# Fitting a minibinder to CheY

The surface this minibinder covers on CheY, a chemotaxis protein from Proteus mirabilis, spans a helix and several strands, with aromatic and aliphatic side chains bordered by acidic ones.

The target sequence: MNKALVGKKILIIDDEVVFRTMLTEYFSHEKACVYATDNGSQALLLLEEGLRPDLILCDIRMPVMNGPTFLCHLEQRHWSFPVIAISCTDNMAEIDDMLRFGAQDVFLSP

The starting binder, 85 residues in three helices: MSEEELEEEKKEFGELMLAYFEDLEERIEFAIDGNRDREVWREFRRENRGLRRQIRKAFREFRRKHGREFQEEFMEDFLEYLRRK

Each trial makes one or more substitutions in the binder and is compared with the running best. All structures and binding effects here are computed, so however plausible, they remain unmeasured.

## Met17→Phe

What does a ring do at this first-helix position? Predicted binding is unchanged. Phe17 keeps methionine's contact with target Met22 and adds target Pro110, but contacts lost elsewhere may offset that gain. The start remains the running best.

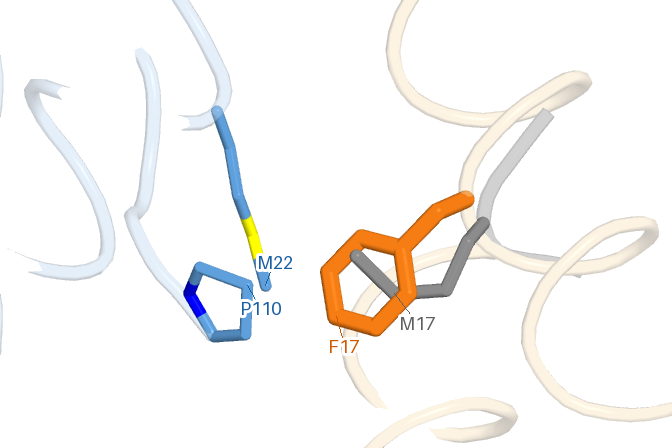
Met17→Phe beside target Met22 and Pro110, with the old side chain gray, the new one orange and target residues blue. Dashes in these pictures mark polar contacts in a single prediction; the description keeps to bonds found in a majority of the models.

## Asn35→Phe, Arg36→Glu and Arg49→Met

What comes of reworking the loop and second helix? These substitutions are expected to make little difference and are not kept. Phe35's backbone hydrogen-bonds to target Gln104 as position 36 loses its own bond there. Met49 trades a salt bridge with target Asp90 for contact with target Leu108.

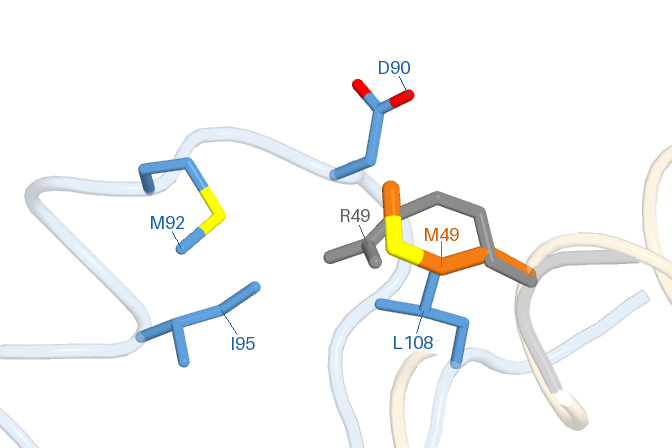
Arg49→Met with target Asp90 and Leu108.

## Glu25→Trp, Arg49→Phe and Leu82→Glu

How do two aromatics and a new acid fare? Predicted binding is reduced, so the start stays. Trp25 still meets target Tyr26 and Phe27 but loses glutamate's hydrogen bonds. Phe49 gives up the bridge to target Asp90, Glu82 leaves target Tyr26, and the binder shifts position.

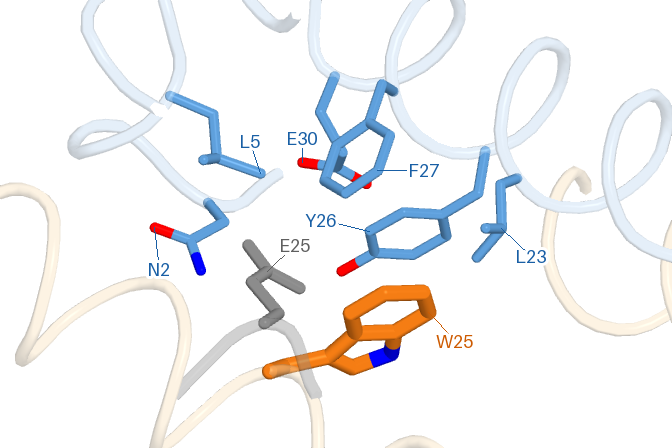
Glu25→Trp with target Asn2, Tyr26 and Phe27.

## Glu29→Ile

Does this first-helix position need its acid? Predicted binding is about the same without it. Isoleucine preserves contact with target Ala4 and Leu5 while losing a hydrogen bond to target Asn2, suggesting that bond matters little. Glu29 stays.

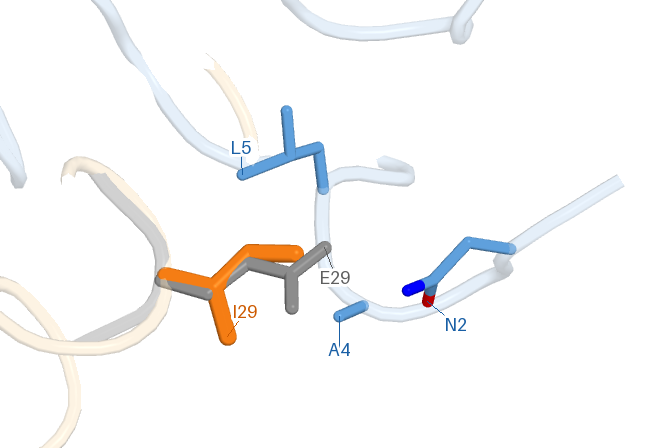
Glu29→Ile with target Asn2, Ala4 and Leu5.

## Glu25→Lys

What happens when a first-helix charge is reversed? Predicted binding is improved, and this becomes the running best. Glu25 sat near the like charge of target Glu30, whereas lysine forms a salt bridge with it and still lies against target Leu5, Tyr26 and Phe27. Turning repulsion into attraction probably outweighs losing glutamate's hydrogen bonds to target Asn2 and Tyr26.

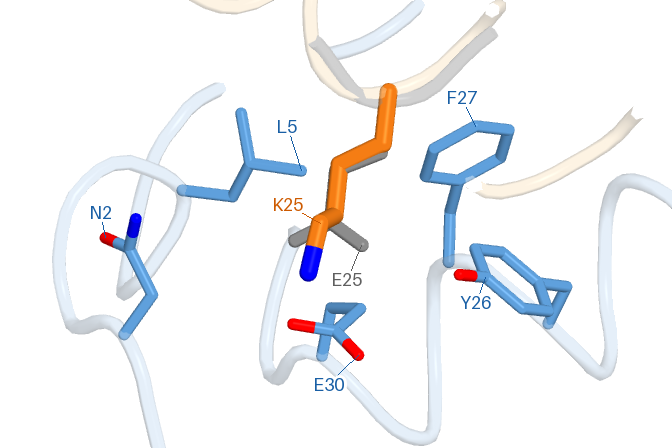
Glu25→Lys with target Tyr26, Phe27 and Glu30.

## Arg27→Leu, Arg36→Tyr and Arg52→Ala

Can neutral residues replace three arginines? The exchange is expected to hurt and is dropped. Positions 27 and 52 lose their salt bridges to target Asp105, and Tyr36 lacks arginine's hydrogen bonds to target Ser80 and Gln104. New nonpolar contacts apparently fail to compensate.

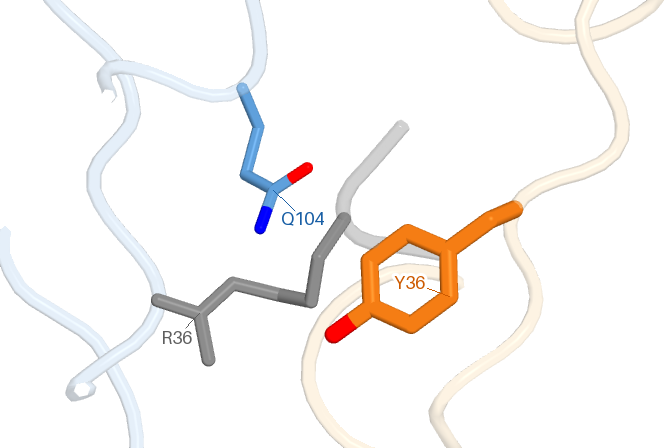
Arg36→Tyr near target Gln104, with the old binder overlaid on the new pose.

## Glu29→Pro, Arg63→Met and Leu79→Met

What about a substitution in each helix? Together they reduce predicted binding, and none is kept. Pro29 only grazes target Ala4, and proline may also strain the helix. Met63 loses a hydrogen bond to target Pro110's backbone, while position 79 moves from target Thr21 and Met22 to target Glu25.

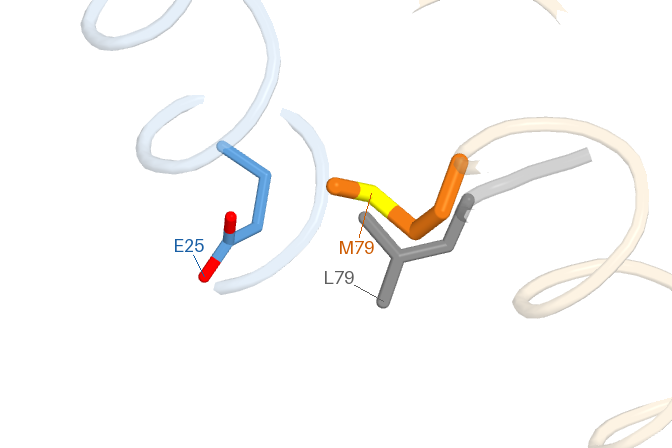
Leu79→Met near target Glu25, with the old binder overlaid on the new pose.

## Trp41→Ala

How much does this second-helix ring contribute? Removing it leaves predicted binding essentially unchanged. Tryptophan rests against target Gln104 and Asp105, while alanine hardly reaches the latter. Binder Arg27 gains contacts with both, perhaps compensating. Trp41 is retained.

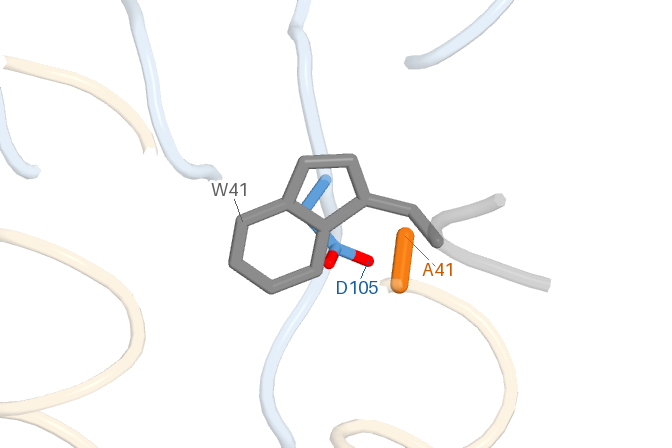
Trp41→Ala near target Asp105, with the old binder overlaid on the new pose.

## Glu29→Ala, Arg36→Lys and Arg52→Trp

What if two side chains shrink and another grows? Predicted binding is reduced, and the running best stands. Ala29 and Lys36 lose their predecessors' hydrogen bonds. Trp52 finds target Asp90, Leu108 and Ser109 but cannot replace arginine's salt bridge to target Asp105. Any of these losses could contribute.

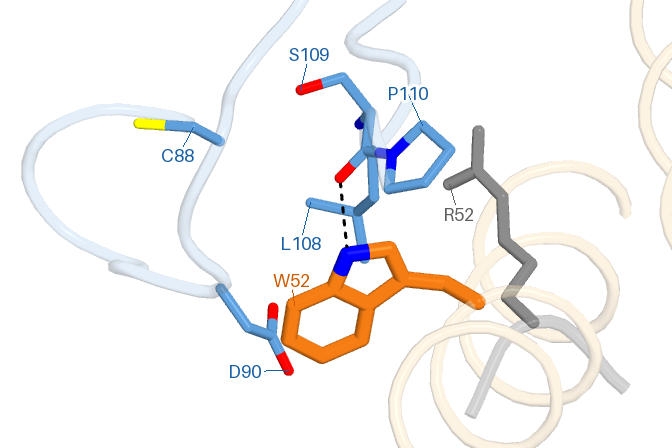
Arg52→Trp near target Asp90, Leu108 and Ser109, with the old binder overlaid on the new pose.

## Phe21→Val, Glu29→Met and Leu82→Tyr

Does redistributing bulk matter? Here predicted binding is greatly reduced, and the set is discarded. Phe21 touched target Met22, Leu23 and Tyr26, but the shorter valine reaches only the tyrosine. Tyr82 also loses target Met22, while Met29 keeps target Ala4 and Leu5. Poorer coverage of the target helix is a plausible cause, though no substitution is isolated.

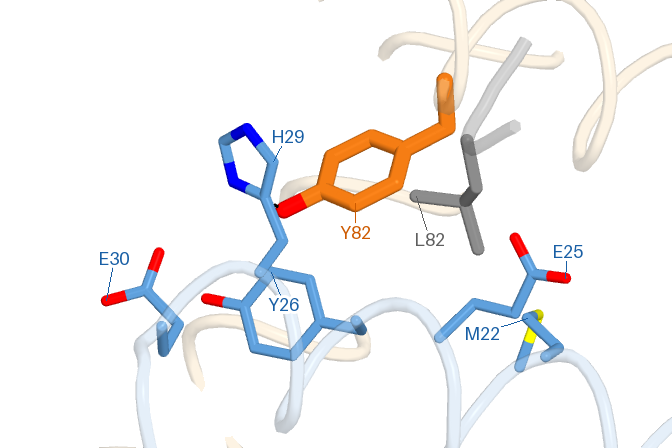
Leu82→Tyr with target Met22, Tyr26 and His29.

## Ile28→Leu, Arg36→Leu and Trp41→Asn

How do two leucines and an asparagine suit the target's strands and loops? They are expected to hurt and are left behind. Leu28 adds target Ile84 to isoleucine's contacts. However, Leu36 cannot make arginine's hydrogen bonds and Asn41 loses target Gln104, which may outweigh that gain.

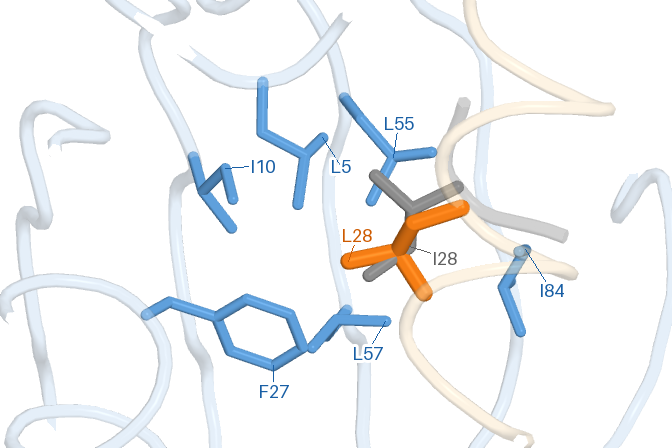
Ile28→Leu with target Phe27, Leu55, Leu57 and Ile84.

## Lys25→Tyr, Glu29→Asn and Leu82→Met

What follows from these uncharged replacements? Predicted binding is reduced, so Lys25 and the others stay. Tyr25 hydrogen-bonds to the target backbone from Lys3 to Leu5 but forfeits the bridge to target Glu30. Asn29 makes only faint contact, and Met82 loses target Glu25. This fits a preference for positive charge at binder position 25 without proving it.

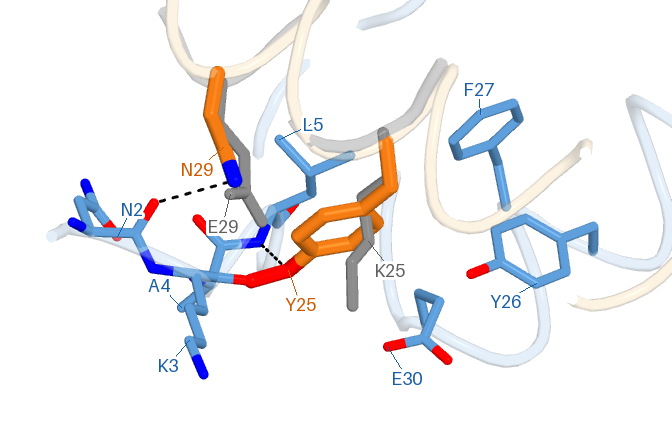
Lys25→Tyr and Glu29→Asn with target Lys3, Ala4, Leu5 and Glu30.

## Leu24→Trp

What does a larger residue do in the middle of the interface? This one is expected to hurt badly and is rejected. Leucine sits against target Phe27 and Phe107. Tryptophan leaves the former and reaches target Phe19, Leu23 and Ile86, while binder Tyr20 loses target Phe19 and Phe107. The bulky ring probably disrupts its neighbor's fit.

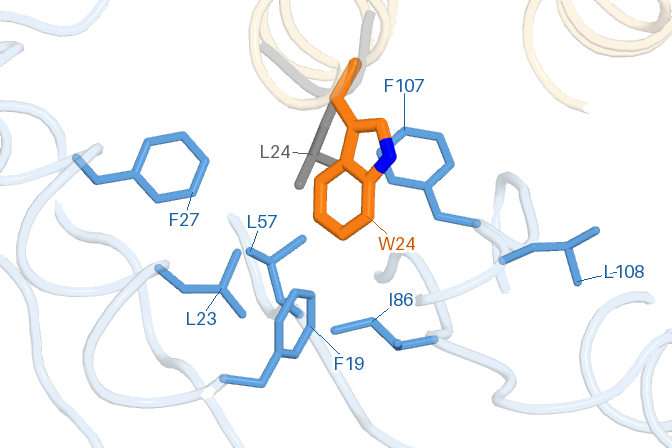
Leu24→Trp with target Phe19, Phe27, Ile86 and Phe107.

## Phe21→Met, Glu22→Ala and Leu79→Ile

How does this trio suit the target helix? Predicted binding is improved, and all three join the running best. Flexible Met21 keeps target Met22, Leu23 and Tyr26 and adds target Phe27. Ala22 gives up a hydrogen bond to target Tyr26, while Ile79 keeps target Thr21 and Met22. A closer nonpolar fit may explain the gain, but the credit belongs to the set.

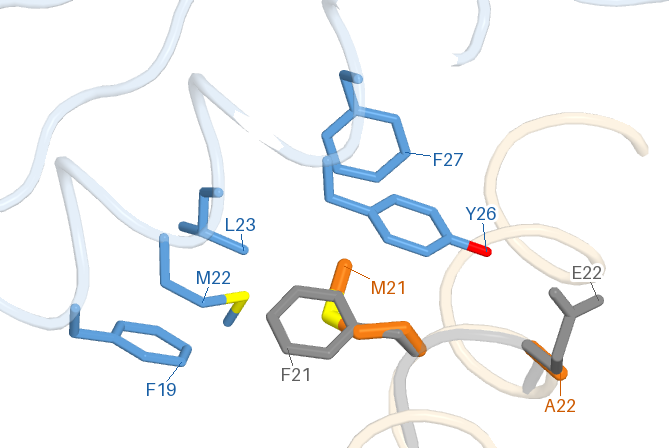
Phe21→Met and Glu22→Ala with target Met22, Leu23, Tyr26 and Phe27.

## Asp23→Gln, Ala31→Val and Arg56→Ser

What if two charges go and an alanine grows? The combination reduces predicted binding and is set aside. Gln23 still meets target Phe107, and Val31 nestles against target Leu55, Pro82, Ile84 and Gln104. Ser56, however, loses arginine's bridge to target Asp90 and contact with target Leu108, possibly the greater effect.

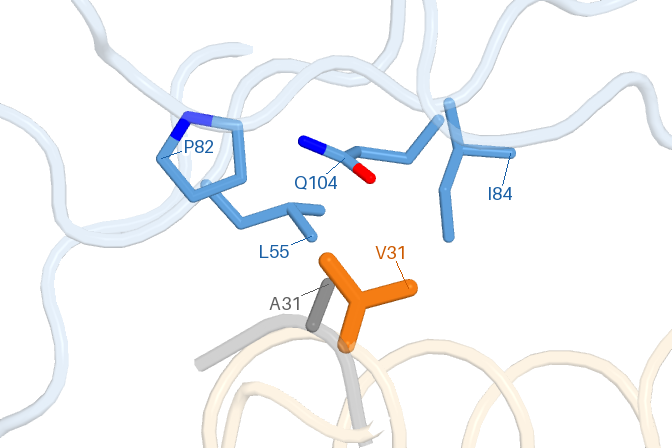
Ala31→Val with target Leu55, Pro82, Ile84 and Gln104.

## Arg27→Leu

What does this substitution do alone? Predicted binding is about level, and Arg27 stays. Leucine loses the salt bridge to target Asp105 but touches that residue along with target Ile84 and Phe107. Binder Arg45 and Arg52 also pair with that acid, which may make this bridge dispensable.

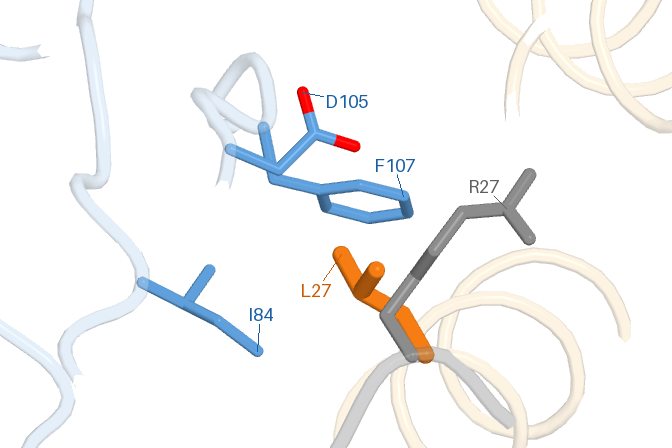
Arg27→Leu with target Ile84, Asp105 and Phe107.

## The resulting design

The overall best carries Phe21→Met, Glu22→Ala, Glu25→Lys and Leu79→Ile. Its predicted binding is greatly improved over the start, and its interface is modelled with confidence.

Its sequence: MSEEELEEEKKEFGELMLAYMADLKERIEFAIDGNRDREVWREFRRENRGLRRQIRKAFREFRRKHGREFQEEFMEDFIEYLRRK

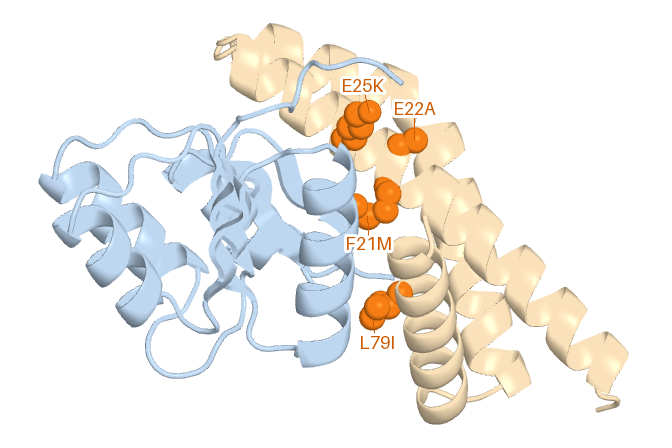
The final complex, with the target pale blue, the binder pale orange and substituted side chains as orange spheres.

## What CheY wants from a binder

The predictions favor a largely nonpolar face on the first helix, where binder Tyr20, Met21, Leu24, Ile28 and Ile32 cover the target's helix and strands. Position 24 prefers leucine to tryptophan, and position 21 seems to need the reach of methionine or phenylalanine. On the third helix, aliphatic Ile79 and Leu82 help cover target Met22.

Around that face, the predictions favor positive charges opposite the target's acids. The clearest case is binder Lys25 against target Glu30. Arginines at 52 and 56, facing target Asp105 and Asp90, and the hydrogen-bonding Arg36 also look useful, though they were changed only in combinations. Binder positions 17, 27, 29 and 41 each tolerate the single substitution tried.

The predictions argue against an acid at 25, excess bulk at 24, and removing several polar contacts at once. Touching more of the target is no guarantee of better predicted binding.